Biochemist: How does a small helical binder hold a site that combines a greasy helix with strands and loops where prolines and aromatic rings lie among charges? The target is a DUF4369 domain-containing protein from Bacteroidota.

Target sequence: MRKIIFIILILAGSLPADAQGPSRKWFEGRVYHTSGEIFDGLVSWAPPRKGEYEDGDMVLYRADERSEVFPIPYYKVKSFIMGDDSITVSHNVLFKNSPFMTVLLDNPTKLYTNKVMKNGIPLMINTGGFTGGFGMGVGVGTSVGGGVKKTYYYGSSPDNVTKLEKKQFIEVMSTLLADKPEVVAKIKDKTFRYGDIEDLLTFYRTGQMPKRSYDY

Starting minibinder, 66 residues: SLLHFDDPEFNRALAAVMRKVMRILRRYKYFAGVKGPWSEAVVERVLKDLLSPEELAVLEEADRRL

Backbone model:
């Protein structure tokens, strides 16, 4: 295949060089390939925008800061570590556009978060009305409220999960964390609520309340 | 269109695969922040990881015909 690769290299040289995506953050990490290969070094991944990747997602790898970047598509990834994050892959069709899931809990019933990048909300500023018909005035070319949307899932594997809804929070989390009765007590007394899942998991892991809510 | 063979059905299959390859490489260049000419190793890795066996066979046949 050397001749066809050489032609592809020539054609790739004609691709726009001036277009840049968002800045990439690189972390110490490791990619476990489906072949059994282990890529130890630097990894980069960010939550995809909704609908951005028609062919699914990928993780970027390089052996060090001076090495070439190798893309690894989600269906060739068994799992990867990116800094302190452990990331696995779902092959469930529900996640075809965001197949990477962060492992939050690896108990007999597992807890994951699925992350996507939210589009910002356009900021509407009334600056004296380029188009007074909108009532909020001129469409300023600014948006706010972007960021990462997290959705939580629990189940036996990344492929076999249920969405964690607010009304099941107490029951589900009490079952997931049942090995620590002191943690379950704080779920049932509503010290930790649905919006506090990550603080709850910090308490479960460390035994320390995550808030510094009072002075000494 | 640098690749044209005296086989209309094969040319159509090859064009479809080449469009997919160029789309993938463009996405990697844009979102990965990879600059400059790509190495042979990177292109080979992308082809082997991202194409189906059937799509790879089309490229291998094109290579044999060159």
């Amino acid at each position: 295949m050397r001749k066809i690769i050489f032609i592809i290299l020539i054609l790739a040289g004609s691709l726009p060089a001036d277009a840049q995506g968002p800045s990439r953050k690189w972390f110490e990490g490791r990619v476990y390939h489906t072949s059994g290969e282990i890529f130890d070094g630097l990894v980069s991944w960010a939550p995809p925008r909704k609908g951005e990747y028609e062919d699914g997602d990928m993780v970027l790898y390089r052996a060090d800061e001076r090495s070439e970047v190798f893309p690894i598509p989600y269906y060739k990834v068994k799992s990867f570590i990116m800094g302190d994050d452990s990331i696995t892959v779902s092959h469930n069709v529900l996640f075809k556009n965001s197949p990477f899931m962060t492992v939050l809990l690896d108990n007999p019933t597992k807890l994951y978060t699925n992350k996507v990048m939210k589009n910002g909300i356009p900021l509407m500023i009334n600056t004296g009305g380029f188009t007074g018909g909108f009532g909020m005035g001129v469409g300023v070319g600014t948006s706010v409220g972007g960021g990462v949307k997290k959705t939580y899932y629990y189940g036996s594997s990344p492929d076999n999960v249920t969405k964690l809804e607010k009304k099941q929070f107490i029951e589900v989390m009490s079952t997931l964390l049942a090995d620590k009765p002191e943690v379950v007590a704080k779920i049932k007394d509503k010290t930790f609520r649905y919006g506090d899942i990550e603080d709850l998991l910090t308490f479960y892991r460390t035994g320390q309340m995550p808030k510094r809510s009072y002075d000494y | 269109s640098l690749l044209h063979f005296d086989d209309p059905e094969f040319n159509r299959a090859l064009a479809a695969v080449m469009r997919k390859v160029m789309r993938i490489l463009r996405r990697y260049k844009y979102f990965a922040g990879v600059k400059g000419p790509w190495s042979e190793a990177v292109v080979e890795r992308v082809l082997k990881d991202l194409l189906s066996p059937e799509e790879l066979a089309v490229l291998e046949e094109a290579d044999r015909r060159l």

Structural biologist: It has to cover the nonpolar surfaces while giving nearby polar groups suitable partners. Every structure and outcome here comes from computation rather than measurement.

Biochemist: The opening round is V46M, in the binder's second helix. What happens?

Structural biologist: The swap is computed to be neutral, so Val46 stays. Both valine and methionine rest against target Pro71, and the longer chain finds no additional partner.

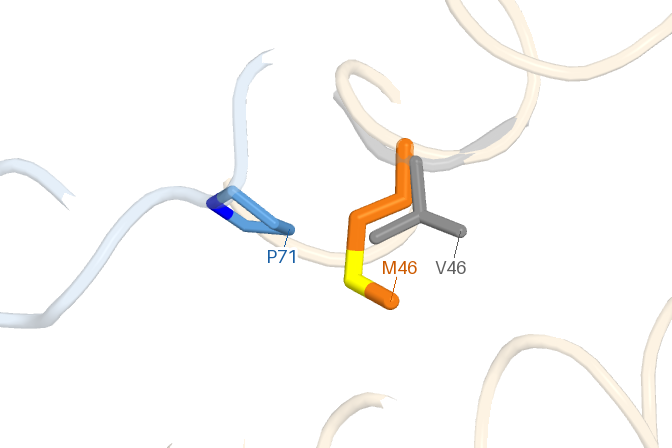
V46M beside target Pro71, with the old side chain gray, the new one orange and target residues blue. These views use one predicted model apiece and draw its polar contacts as dashes; a bond that most other predictions lack is treated as absent in the text.

Biochemist: What about L50F, a turn further along?

Structural biologist: That is computed to be strongly favorable and gives the best design so far. Binder Leu50 touches target Pro73 and makes a backbone hydrogen bond to target Tyr75. Phe50 keeps both and also reaches the target's Met58 and Pro71. Nearby contacts shift too, but I infer that a broad, flat ring covers this methionine and proline patch better.

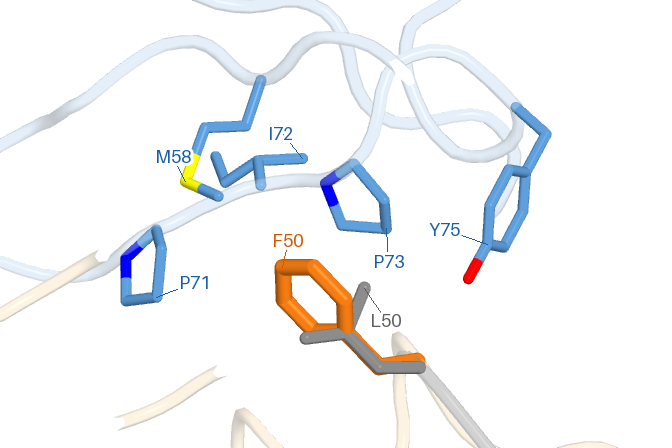
L50F with target Met58, Pro71, Pro73 and Tyr75.

Biochemist: With Phe50 in place, how does W38V fare?

Structural biologist: It is computed to be strongly favorable, so Val38 is carried forward too. In the loop before the binder's second helix, Trp38 contacts target Ala12 and Leu15, whereas valine touches only Ala12. Elsewhere, binder Glu40 gains target Leu9. The shrinking contact at position 38 doesn't explain the gain, though a compact residue may let the loop settle more comfortably.

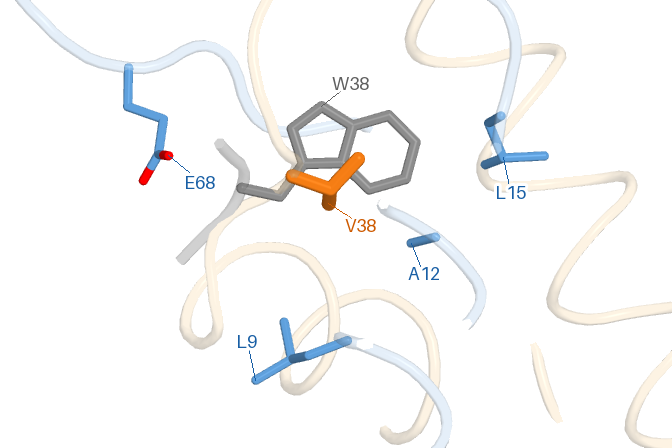
W38V with target Leu9, Ala12, Leu15 and Glu68.

Biochemist: And D63F, in the binder's third helix?

Structural biologist: This one is computed to be unfavorable, and Asp63 remains. The aspartate hydrogen-bonds to the target backbone from Met1 through Ile4. Phenylalanine trades those bonds for nonpolar contact with target Ile4 and Ile7. A carboxylate suits the exposed amide groups at the start of a helix, and the ring probably can't make up for losing that cap.

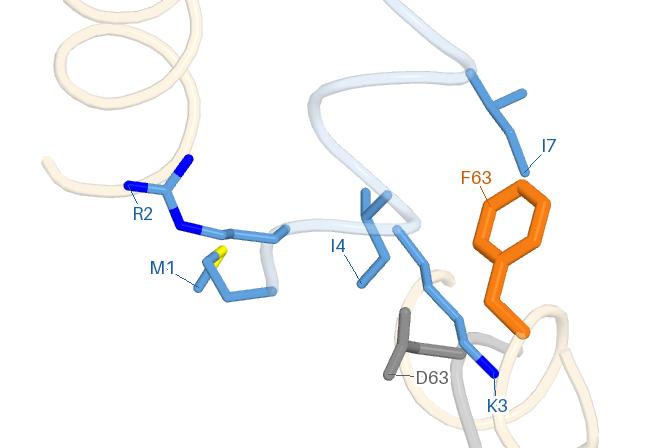
D63F with target Met1, Arg2, Lys3, Ile4 and Ile7.

Biochemist: What does F50W do?

Structural biologist: Against the best design so far, it is computed to be neutral, so Phe50 stays. Tryptophan retains the same partners, adds target Asp55 and hydrogen-bonds to the backbone of target Pro71. Apparently phenylalanine already supplies most of what this patch rewards.

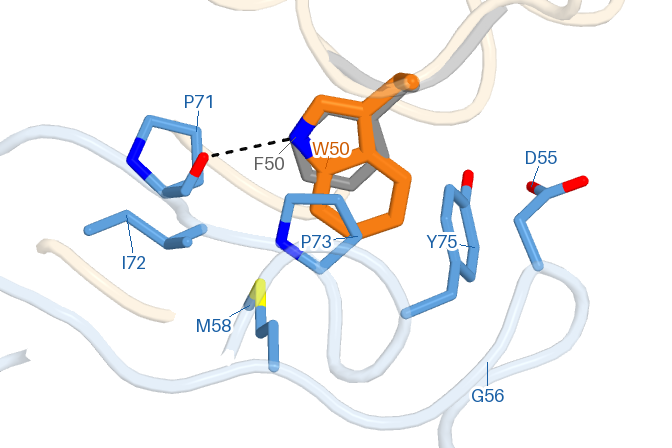
F50W with target Asp55, Met58, Pro71, Pro73 and Tyr75.

Biochemist: How does the round with V38L turn out?

Structural biologist: Leucine is computed to be unfavorable, and the binder keeps Val38. Either residue touches target Ala12, but with leucine, binder Glu40 loses target Leu9 and binder Arg45 loses target Phe39. Since valine outdoes both leucine and tryptophan, I suspect extra bulk in this loop disturbs the seating of the adjoining helix.

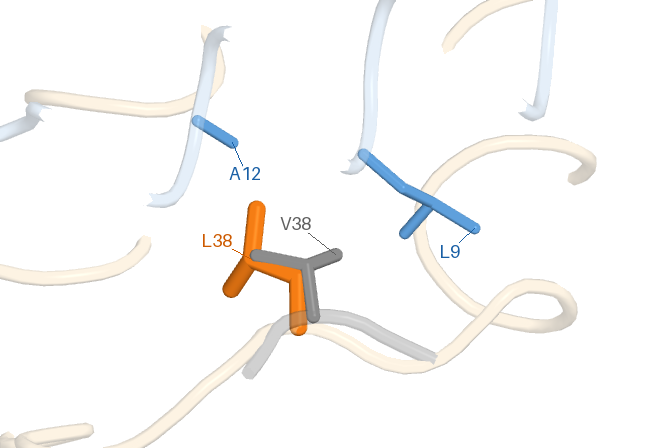
V38L with target Leu9 and Ala12.

Biochemist: What about Y30F, in the binder's first helix?

Structural biologist: Removing the hydroxyl is computed to make little difference, and Tyr30 is retained. Tyrosine lies against target Gln20 and Gly21, with a hydrogen bond between its backbone and that of Gly21. Phenylalanine lacks that bond but covers both residues and target Ala19, so the hydroxyl looks dispensable.

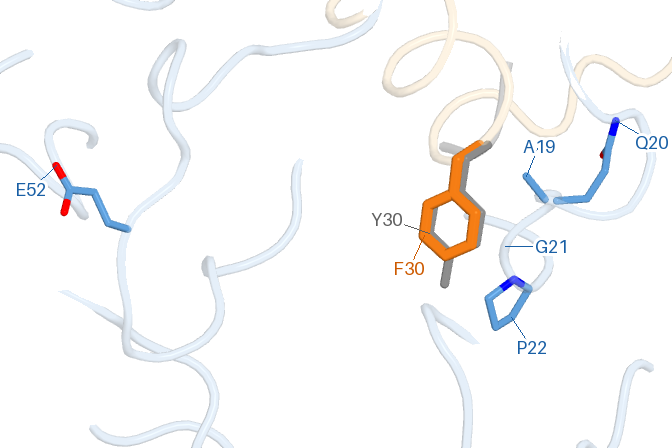
Y30F with target Ala19, Gln20, Gly21 and Pro22.

Biochemist: And Y28H, on the same helix?

Structural biologist: The computed effect is neutral, leaving Tyr28 in place. Both rings contact target Val69 and Pro71 and hydrogen-bond to the Val69 backbone, while histidine also meets target Phe70. A smaller polar ring seems able to do the same job.

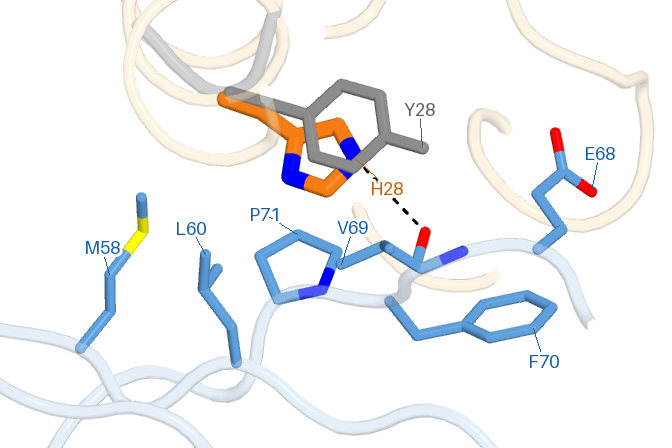
Y28H with target Val69, Phe70 and Pro71.

Biochemist: What does F50L do, now that the binder carries Val38?

Structural biologist: Returning to leucine is computed to be strongly unfavorable, so Phe50 stays. Leu50 holds on to target Pro73 and Tyr75 but gives up target Met58 and Pro71. The salt bridge from binder Arg45 to target Glu37 also disappears. With phenylalanine and tryptophan about level and leucine far behind, the likely preference is for an aromatic face spanning the patch.

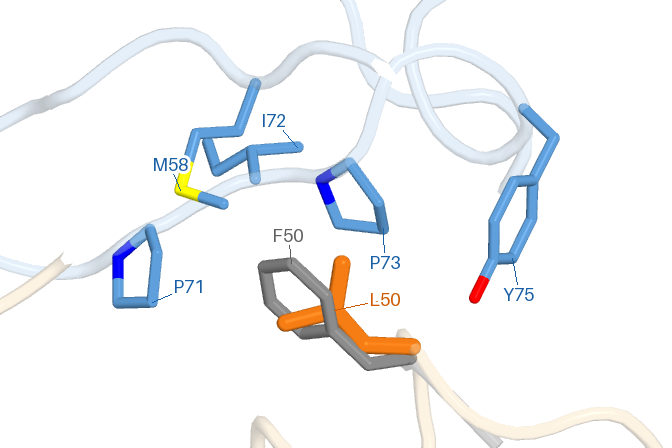
F50L with target Met58, Pro71, Pro73 and Tyr75.

Biochemist: E40R reverses a charge in the binder's second helix. What follows?

Structural biologist: It is computed to be neutral and isn't carried forward. Glutamate and arginine both lean on target Ile5 and Leu9. Those partners are nonpolar, so the carbon stem of the side chain probably matters more than its charged tip.

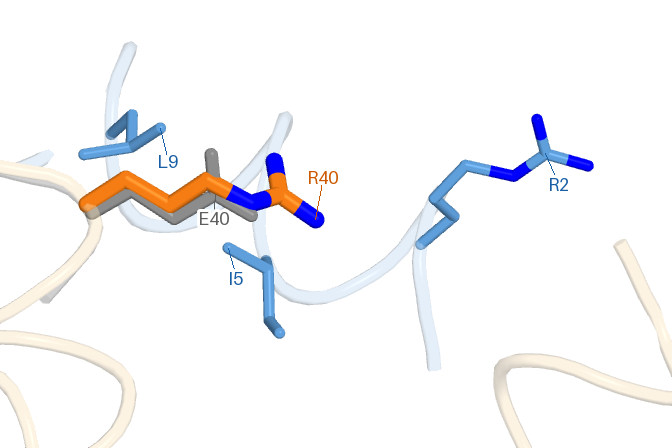
E40R with target Arg2, Ile5 and Leu9.

Biochemist: How about Y30H?

Structural biologist: Histidine is computed to be about level with tyrosine, which stays. The binder's His30 touches target Gly21 and Pro22, giving up target Gln20 and the backbone bond to Gly21. This target loop appears to accept several kinds of ring.

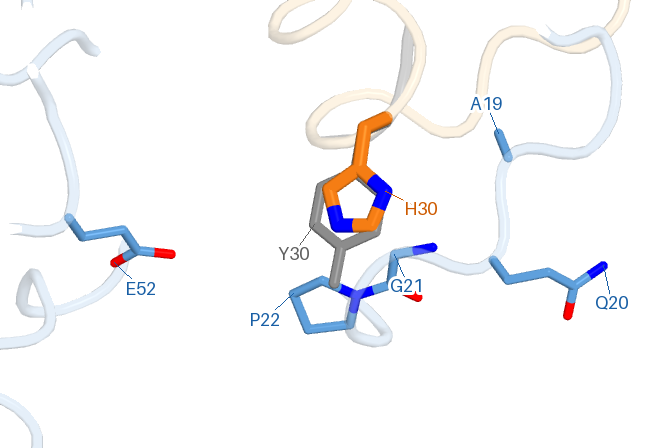
Y30H with target Gln20, Gly21 and Pro22.

Biochemist: What comes of D49K, in the binder's second helix?

Structural biologist: That swap is computed to be strongly unfavorable, and Asp49 is kept. The aspartate forms a salt bridge with target Lys76, hydrogen-bonds to target His33 and sits against target Pro73. Lysine only grazes the target's His33, Glu37 and Lys76. The cost plausibly comes from losing both polar links while placing a positive charge near another.

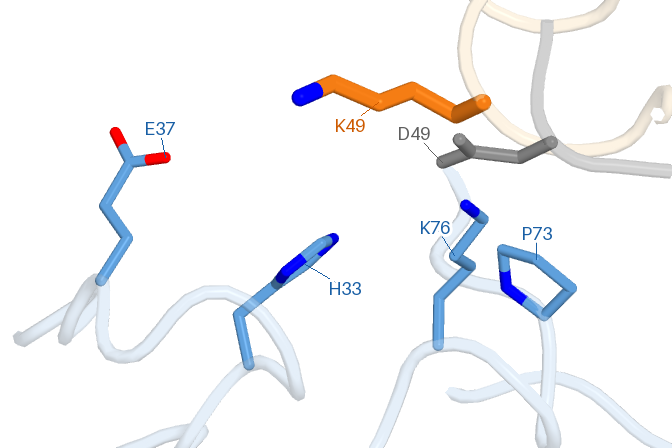
D49K with target His33, Glu37, Pro73 and Lys76.

Biochemist: And K35S, in the loop after the binder's first helix?

Structural biologist: No real change is computed, so Lys35 remains. Lysine and serine each just brush target Ala17, which suggests that neither contributes much to the interface.

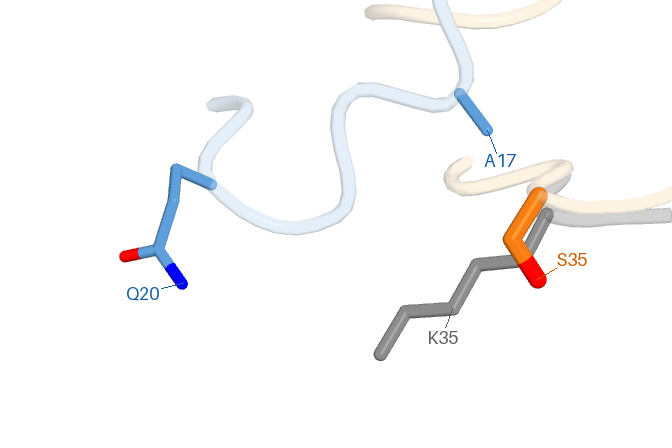
K35S with target Ala17 and Gln20.

Biochemist: What happens with A41R?

Structural biologist: This round is computed to be neutral, and Ala41 stays. From the binder's second helix, both residues contact target Phe70, and arginine finds no partner for its charge. The backbone bond between binder Tyr30 and target Gly21 drops out, as in several other neutral rounds, so it seems unimportant.

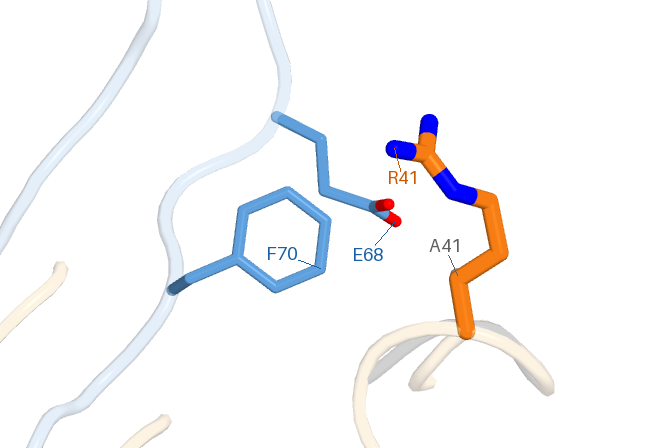
A41R with target Glu68 and Phe70.

Biochemist: How does V43K fare, on that same helix?

Structural biologist: Lysine there is computed to be unfavorable, so the binder keeps Val43. Valine nestles against target Ile8 and Leu9, while lysine retains only Leu9. Binder Val38 also loses target Ala12, and binder Glu40 loses target Ile5. A long, charged chain is probably a poor match for this greasy helix face.

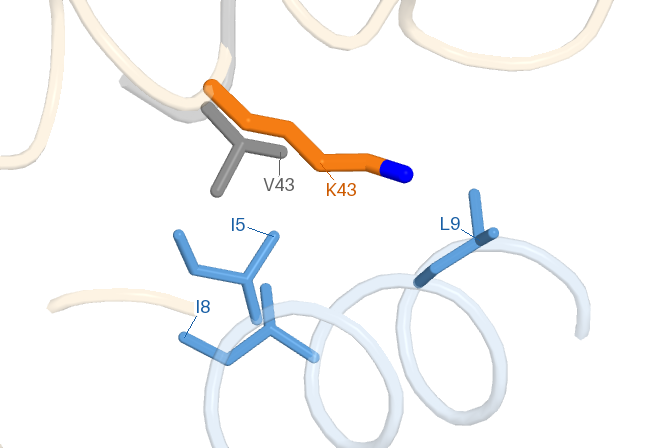
V43K with target Ile5, Ile8 and Leu9.

Biochemist: Which design ranks best overall?

Structural biologist: The one carrying W38V/L50F, which is computed to be strongly favorable relative to the start. Its interface is predicted with confidence, though whether it really binds is unknown.

Its sequence: SLLHFDDPEFNRALAAVMRKVMRILRRYKYFAGVKGPVSEAVVERVLKDFLSPEELAVLEEADRRL

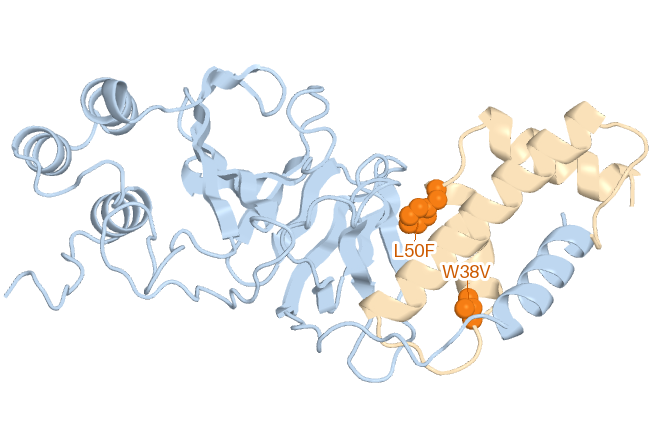
The whole final complex, with the target pale blue, the binder pale orange and the changed binder side chains, Val38 and Phe50, as orange spheres.

Biochemist: So what does this target want from a binder?

Structural biologist: The predictions favor an aromatic ring at binder position 50, phenylalanine or tryptophan, across target Met58, Pro71 and Pro73. Along the target helix they favor compact nonpolar residues, with binder Val38 beside target Ala12 and binder Val43 against target Ile8 and Leu9. They also favor two well-placed carboxylates on the binder: Asp49 pairing with target His33 and Lys76, and Asp63 capping the start of the target helix.

Binder positions 28, 30, 35, 40, 41 and 46 tolerate the swaps tried, without a computed gain. The choices to avoid in the binder, going by the predictions, are leucine at 50, bulkier residues at 38, lysine at 43 or 49, and phenylalanine at 63.